# Substitutions in a minibinder against a Bacillota CTP pyrophosphohydrolase

Target, a CTP pyrophosphohydrolase from Bacillota: MNFPVHIVSVCALIENDQGKILMVKNPVRGWEIPGGQVEVGETLIEALKREVKEESGIDVEIGNLMAVHSNIGMGVQYDGISSIPTIVSFGFAAKALSGELTTSEESIEVCWFERNEVLDIIGEQFIRDRVKCMLKYDGRTIYGVFSRNPYILHGIQYI

Starting minibinder, 65 residues: MSEQQRRLRLAIKRAAKEYAKEGMDPEDAQAYLRLKTAHFSEEELEEWIRLVEAGDFAEARRRLQ

Co-folded model of the target and the binder:
């Protein structure tokens, strides 16, 4: 008997000394905050630092956990049999420490944006809603639940 | 991170780009590939990684089925 597969991912709302937010442009998704999937044997913090460095060239100090999201349903996918696994995403505050902005195959543009510009440039609704929760962080962690195809936000609560 | 884990991570990213060319969301593609390789034996996993590293995406994809 095989155990079910769940994916853990991380992302960061990264602020520099000028209060600007680091954004990366994925060639498919458009603009988003940096992040990626956690590998077996990595902590959430290790994975996040690695992904931010790979996608942007920036070294970061990871701060508070702002949001956790369960992405719970996307239907049967590519092979007509398998569904995309549930993804649990952890969104952290972060501060830029050093590095030079660098693009990658997953991040074709990398830029600092004013905090009030961030929501306007995000194209994907589920990303925008997640980042909106993180921008509103007040010391309480948000837990959200959504599904995709179609996007449905099932609920948000403080935890 | 072990050398095989590093190679697997990179192989998943490379293979996911092929699915993204077909319109699949990149996060979904990586999640799908982790699902399909999760229960490979060590030998199956190593062979899949080598196929992706060699750019034989057609055979790598067939191994997932």
């Amino acid at each position: 008997m095989n155990f079910p597969v769940h994916i853990v991912s991380v992302c960061a709302l990264i602020e520099n000394d000028q209060g600007k937010i680091l954004m990366v442009k994925n060639p498919v998704r458009g603009w988003e905050i940096p992040g990626g999937q956690v590998e077996v044997g990595e902590t959430l913090i290790e994975a996040l630092k690695r992904e931010v460095k790979e996608e942007s060239g920036i070294d970061v100090e990871i701060g508070n956990l702002m949001a956790v999201h369960s992405n719970i349903g996307m239907g049967v996918q590519y092979d007509g049999i398998s569904s995309i696994p549930t993804i649990v995403s952890f969104g952290f505050a972060a501060k830029a420490l050093s590095g030079e902005l660098t693009t990658s195959e997953e991040s074709i543009e990398v830029c600092w944006f004013e905090r009030n510009e961030v929501l306007d440039i995000i194209g994907e609704q589920f990303i925008r809603d997640r980042v909106k929760c993180m921008l509103k962080y007040d010391g309480r962690t948000i837990y959200g639940v959504f599904s995709r195809n179609p996007y449905i936000l099932h609920g948000i609560q403080y935890i | 991170m072990s050398e095989q884990q590093r190679r697997l991570r990179l192989a998943i990213k490379r293979a996911a780009k092929e699915y993204a060319k077909e319109g699949m969301d990149p996060e979904d593609a990586q999640a799908y590939l982790r699902l399909k390789t999760a229960h490979f034996s060590e030998e199956e996993l190593e062979e899949w990684i080598r196929l992706v590293e060699a750019g034989d995406f057609a055979e790598a994809r067939r191994r997932l089925q």

The site on the target included an acidic patch (E39, E51, E54, E105, E106), a hydrophobic stretch (V5, I7, I84, P85, I87) and the basic residues R29 and R148. In the starting model, binder helix 1 faced the acidic patch. Helix 2 lay along the hydrophobic stretch, with acidic residues around its start reaching the target's arginines.

All structures and outcomes here were computed, and no affinity was measured. Each step was compared with the parent sequence, the best design up to that point.

## Step 1: R34→K

Binder R34, in helix 2, packed against target I7 and Q37, hydrogen-bonded to Q37 and formed a salt bridge with E39. The R34→K variant was predicted to bind more avidly than the starting design and became the parent sequence.

Lysine kept all of this except the packing against Q37. Its slimmer tip may have fitted more easily while supplying the same charge.

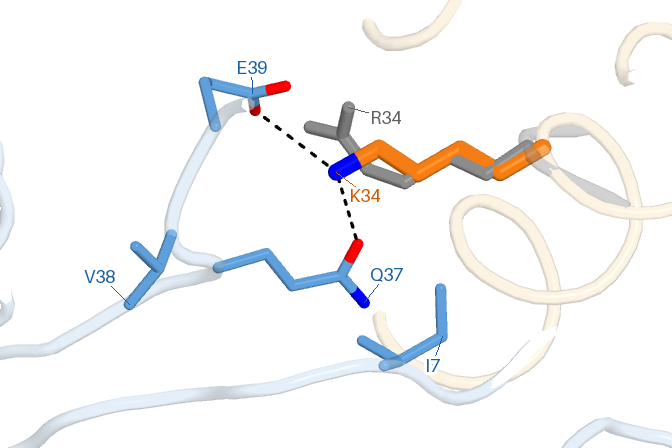
R34→K beside target I7, Q37 and E39, with the old side chain gray, the new one orange and target residues blue. Only one of the repeated predictions is pictured each time, with dashes for its possible hydrogen bonds; a bond that most other predictions lack is treated as absent in the text.

## Step 2: D25→A and E27→N

Binder D25, in the loop before helix 2, paired with target R29 and R148. Binder E27 paired with R29, packed against I87 and made a backbone hydrogen bond with Q37. Modelling indicated that the substitutions hurt binding severely, and they were dropped.

The variant could not be placed reliably on the target. Removing negative charge opposite the arginines was a plausible cause, though neither substitution was tested alone.

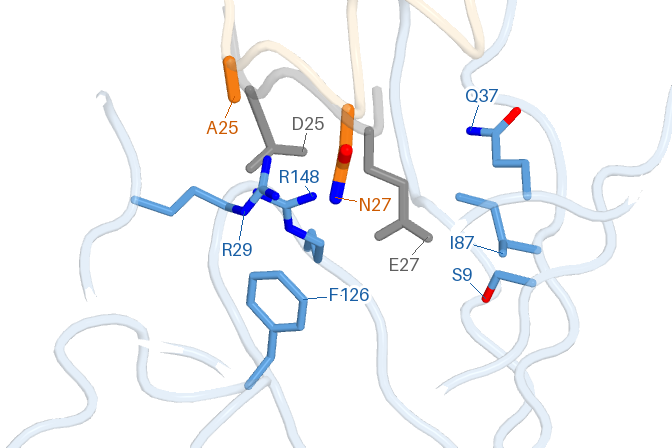
D25→A and E27→N near target R29, Q37, I87 and R148.

## Step 3: E22→W and E27→W

Binder E22, in helix 1, hydrogen-bonded to and packed against target Y78, while E27 held its salt bridge with target R29. Scoring the pair predicted poorer binding, so the parent sequence stayed.

W22 found no lasting contact. W27 packed against target S9, R29, Q37 and I87 but could not form the salt bridge, and binder D25 lost target R148. Added bulk apparently did not compensate for the lost polar interactions.

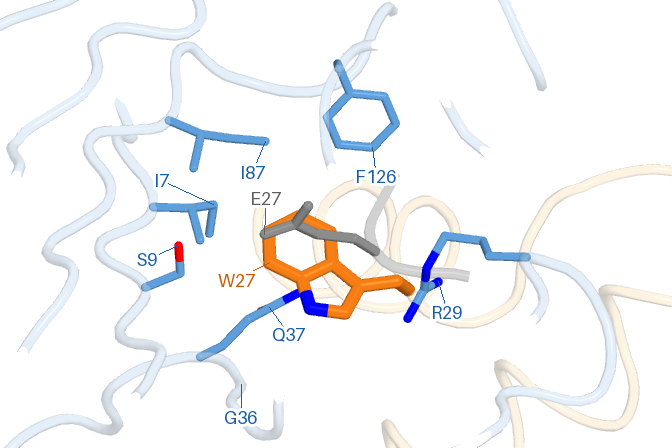
E27→W among target S9, R29, Q37 and I87.

## Step 4: K17→R and Y19→R

In binder helix 1, K17 formed a salt bridge with target E105, and Y19 had no persistent contact in the parent's model. The binder bearing both arginines was expected to stick better and became the parent sequence.

R17 packed against target E105 and E106 and paired with E106, while R19 made no stable contact. Binder K36 also gained a salt bridge with target D79. Arginine's broad charged tip may have suited the adjacent glutamates, but the gain could not be assigned to either substitution.

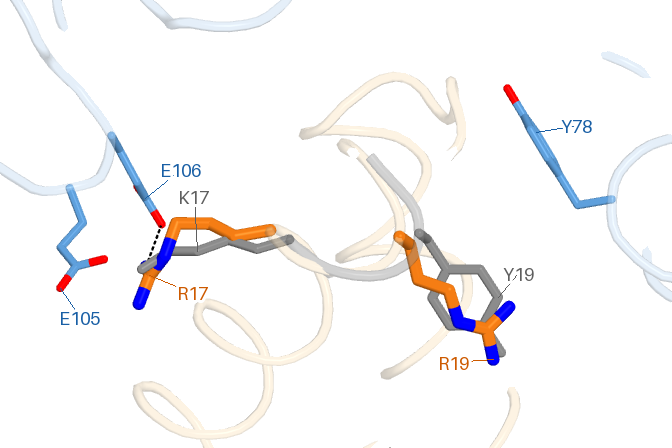
K17→R and Y19→R with target Y78, E105 and E106.

## Step 5: P26→A

Binder P26, at the start of helix 2, rested against target V28 and R29. The P26→A variant was predicted to bind far less avidly and was discarded.

Alanine only grazed R29, and binder E27 lost its salt bridge with that residue. The rigid proline ring probably both supplied packing and helped position its neighbor.

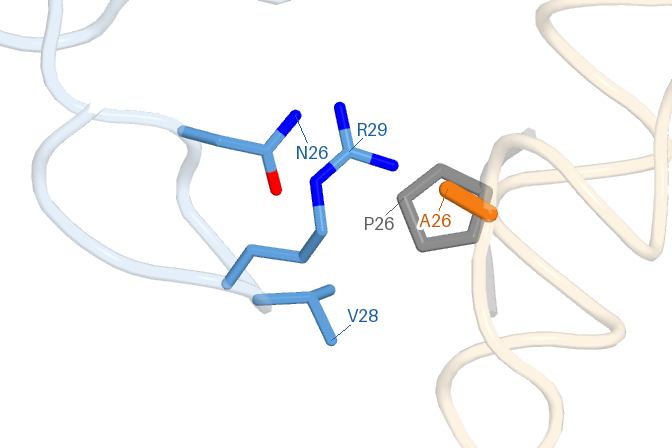
P26→A beside target V28 and R29.

## Step 6: L35→M

Binder L35, in helix 2, packed against target V5 and P85. In the computed comparison, L35→M neither helped nor hurt binding appreciably, and leucine was retained.

Methionine touched the same residues, suggesting that this patch accepted either medium-sized hydrophobic side chain.

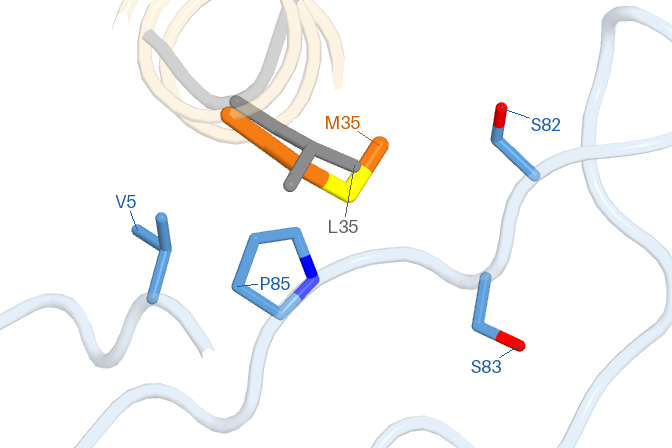
L35→M against target V5 and P85.

## Step 7: E27→S and A38→G

In the current parent, binder E27 hydrogen-bonded to target S9 alongside its contacts with R29, Q37 and I87. Binder A38, late in helix 2, just brushed target V5. Scoring pointed to poorer predicted binding, and neither substitution was kept.

S27 hydrogen-bonded to R29 and kept the backbone bond with Q37, but lost the salt bridge and the S9 and I87 contacts. G38 made no lasting contact. Serine's short, neutral side chain and glycine's weak helix preference could each have contributed.

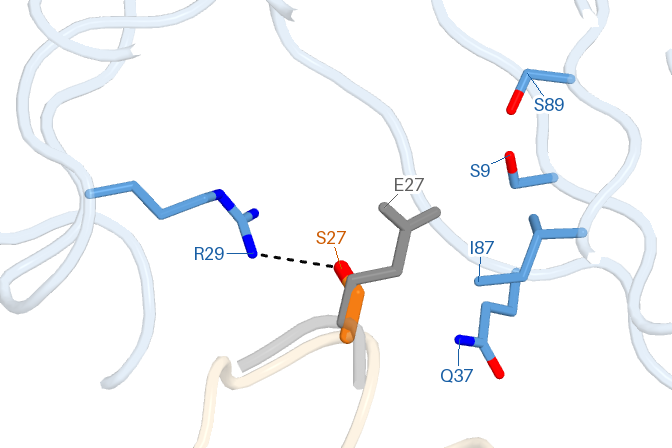
E27→S near target S9, R29, Q37 and I87.

## Step 8: K34→N

Binder K34 packed against target I7, hydrogen-bonded to Q37 and paired with E39. With asparagine there, the binder was predicted to stick far worse, so lysine stayed.

N34 preserved the I7 and Q37 contacts but lost the salt bridge, which suggested that positive charge toward E39 mattered.

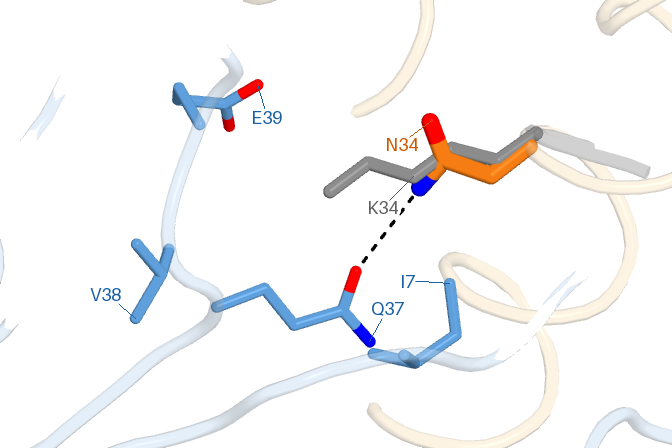
K34→N beside target I7, Q37 and E39.

## Step 9: M24→F and K34→R

Binder M24, in the loop before helix 2, packed against target Y78, and K34 contacted target I7, Q37 and E39. The variant was predicted to bind less avidly than the parent sequence and was set aside.

F24 still packed against Y78, and R34 restored the starting contacts. Binder A31 lost target I7, although binder R19 and Y32 gained packing on Y78. The outcome agreed with the preference for lysine in step 1, but F24 may have shared the cost.

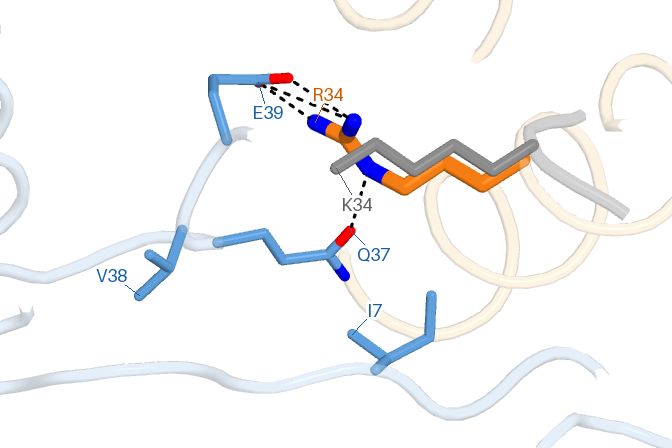
K34→R beside target I7, Q37 and E39.

## Step 10: D25→E and D28→E

Binder D25 paired with target R29 and R148. Binder D28, in helix 2, paired with R148, hydrogen-bonded to Y78 and packed against Y78 and I84. Lengthening both was computed to hurt binding greatly, and the aspartates remained.

E25 kept R148 but lost R29. E28 kept I84 and reached target N149, giving up R148 and Y78. Binder E27 also lost its salt bridge with R29. Since charge was unchanged, this network probably depended on side-chain length.

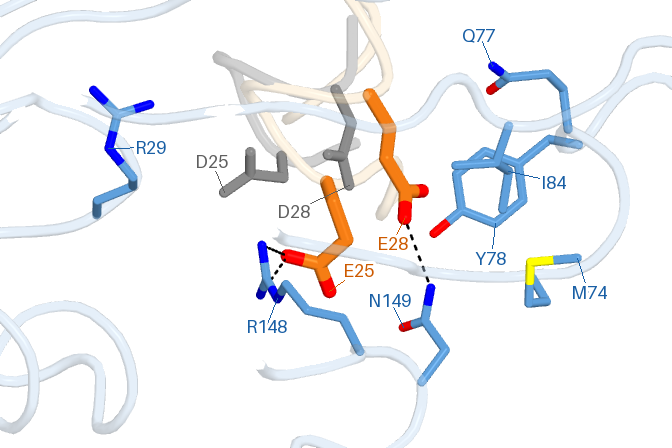
D25→E and D28→E near target R29, Y78, I84, R148 and N149.

## Step 11: A38→G

Binder A38, with its marginal contact to target V5, was now changed to glycine alone. Scoring predicted much poorer binding, and alanine was kept.

No dependable binding pose emerged. So light a contact hardly explained this, and glycine may instead have destabilized helix 2. Why the same substitution cost less alongside E27→S was unclear.

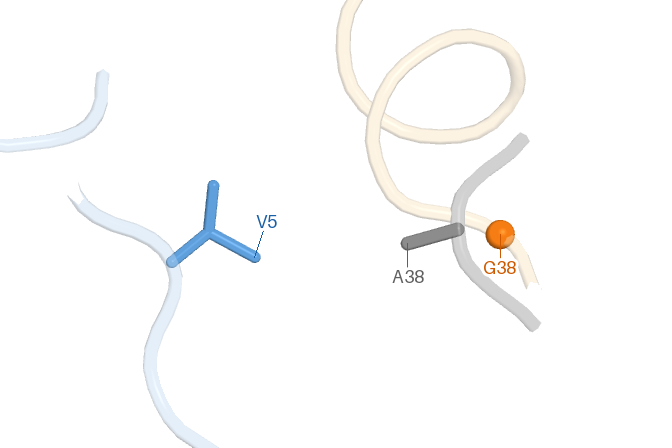
A38→G near target V5, with the variant superimposed on the earlier design's pose.

## Step 12: R9→G

Binder R9, in helix 1, packed against target E39 and R50 and paired with E54, despite the like charge of R50. The binder bearing glycine was expected to stick worse, and the parent sequence stood.

G9 had no persistent contact, and binder K13 lost its salt bridge with target E106. Arginine's packing and attraction to E54 probably outweighed any repulsion, and glycine may also have loosened the helix.

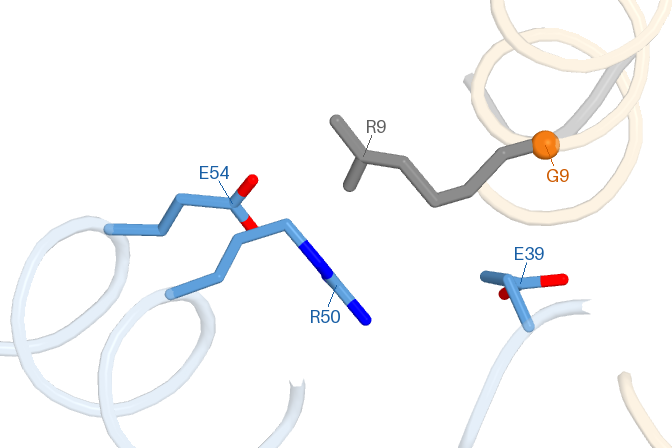
R9→G opposite target E39, R50 and E54.

## Step 13: K13→E and R17→E

In binder helix 1, K13 sat near target R50 and paired with E51, E54 and E106, while R17 packed against E105 and paired with E106. The variant was predicted to bind far less avidly and was dropped.

Its position on the target was uncertain. Reversing both charges presumably turned attraction to the acidic patch into repulsion.

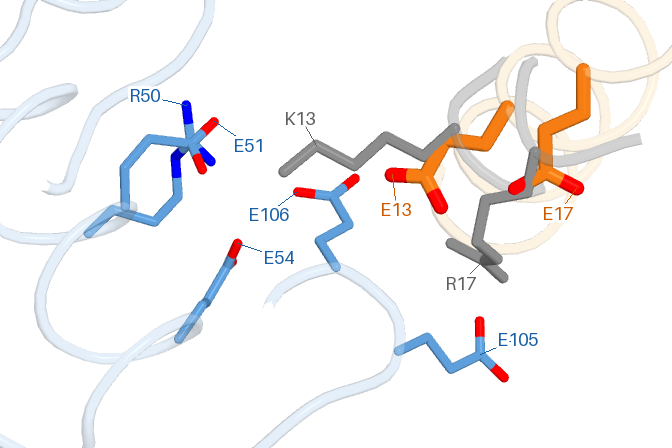
K13→E and R17→E facing target R50, E51, E54, E105 and E106.

## Step 14: E27→Y and A38→F

Binder E27 contacted target S9, R29, Q37 and I87, and binder A38 lay at the edge of target V5. The aromatic pair hurt predicted binding and was not carried forward.

Y27 packed against R29 and kept the backbone bond with Q37, but lost the salt bridge, S9 and I87. F38 packed against V5. Every variant lacking E27 had fared worse, consistent with a need for its charge, though each also carried another substitution.

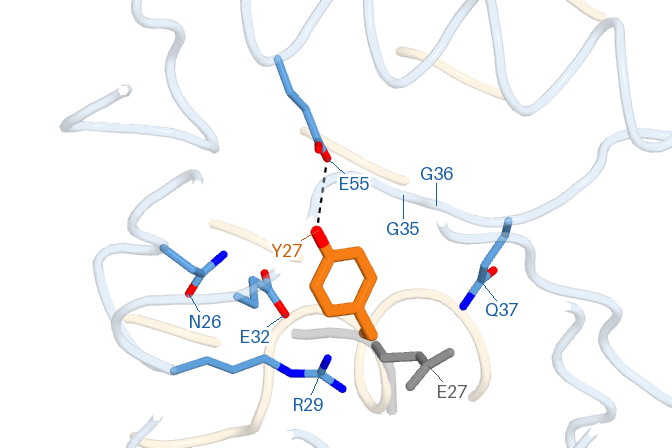
E27→Y near target R29 and Q37.

## Step 15: K34→L

Binder K34 combined packing on target I7 with polar bonds to Q37 and E39. Scoring K34→L indicated much poorer predicted binding, so lysine remained.

Leucine kept only the I7 contact, and binder E27 lost its backbone bond with target Q37. As with asparagine, the missing positive charge was a likely cause.

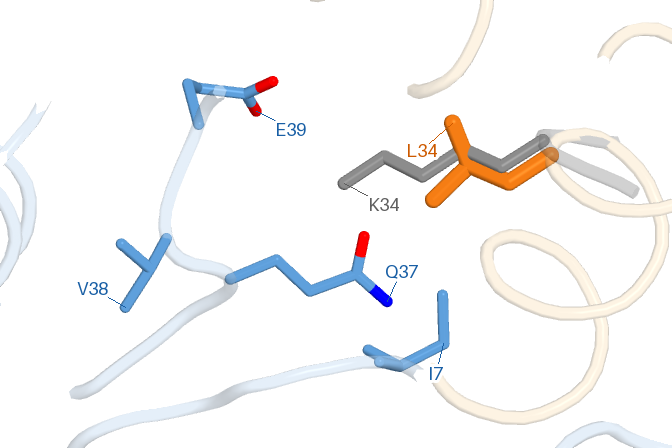
K34→L beside target I7, Q37 and E39.

## Step 16: A31→W

Binder A31, in helix 2, packed against target I7 and P85. The binder bearing tryptophan was modelled as sticking far worse and was discarded.

W31 added contacts with target S83 and I84, but binder K34 lost target I7, binder M1 lost target E42, and binder R17 lost its salt bridge with target E106. The large ring probably wedged the binder out of position.

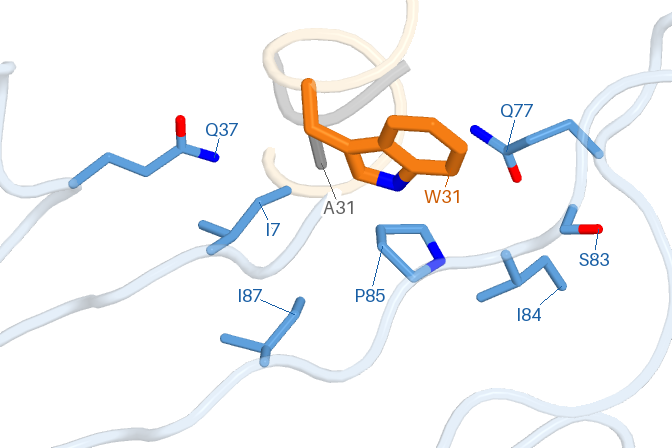
A31→W among target I7, S83, I84 and P85.

## Step 17: A20→G and W48→Y

Binder A20, in helix 1, skimmed target V28, and W48, in helix 3, had no stable contact with the target. The variant was predicted to bind more avidly and became the parent sequence.

G20 still only skimmed V28, and Y48 made no lasting contact. The contacts did not explain the gain, and neither substitution was tested alone.

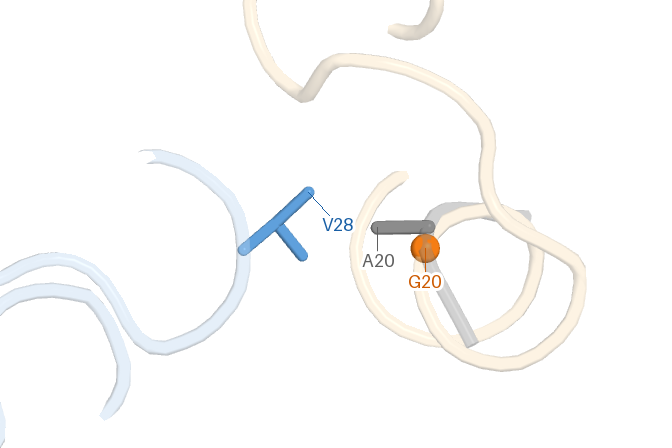
A20→G beside target V28.

## The final design

The best design carried K17→R, Y19→R, A20→G, R34→K and W48→Y. It was predicted to bind far better than the starting design, and its interface was modelled with confidence.

Final sequence: MSEQQRRLRLAIKRAARERGKEGMDPEDAQAYLKLKTAHFSEEELEEYIRLVEAGDFAEARRRLQ

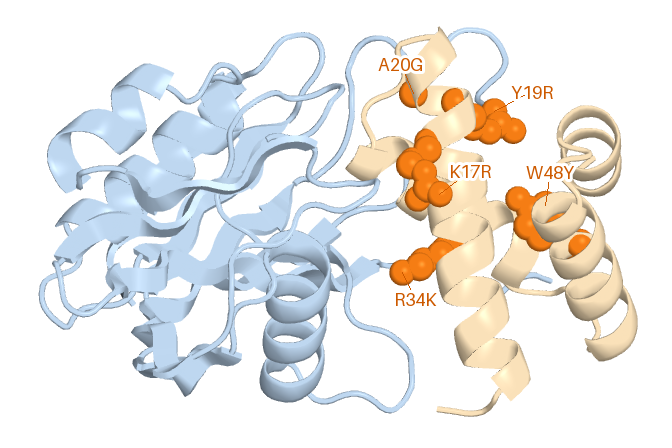
The final complex, with the target pale blue, the binder pale orange and side chains that differ from the start as orange spheres.

## What the target wants from a binder

The predictions favored positive side chains toward the target's acidic patch: binder R9 for E54, K13 for E51 and E54, R17 for E106, and K34 for E39. At position 34, lysine did better than arginine, and the neutral replacements did much worse.

Opposite target R29 and R148, they favored acidic side chains, with short aspartates at binder positions 25 and 28 and glutamate at 27, although this evidence came from paired substitutions. Along the hydrophobic surfaces, they favored binder P26 against target V28, a small A31 against P85, and leucine or methionine at 35 against V5 and P85.

The predictions argued against reversing the charges on helix 1, trading salt bridges for aromatic packing, adding bulk at binder position 31, and placing glycine at 9 or 38.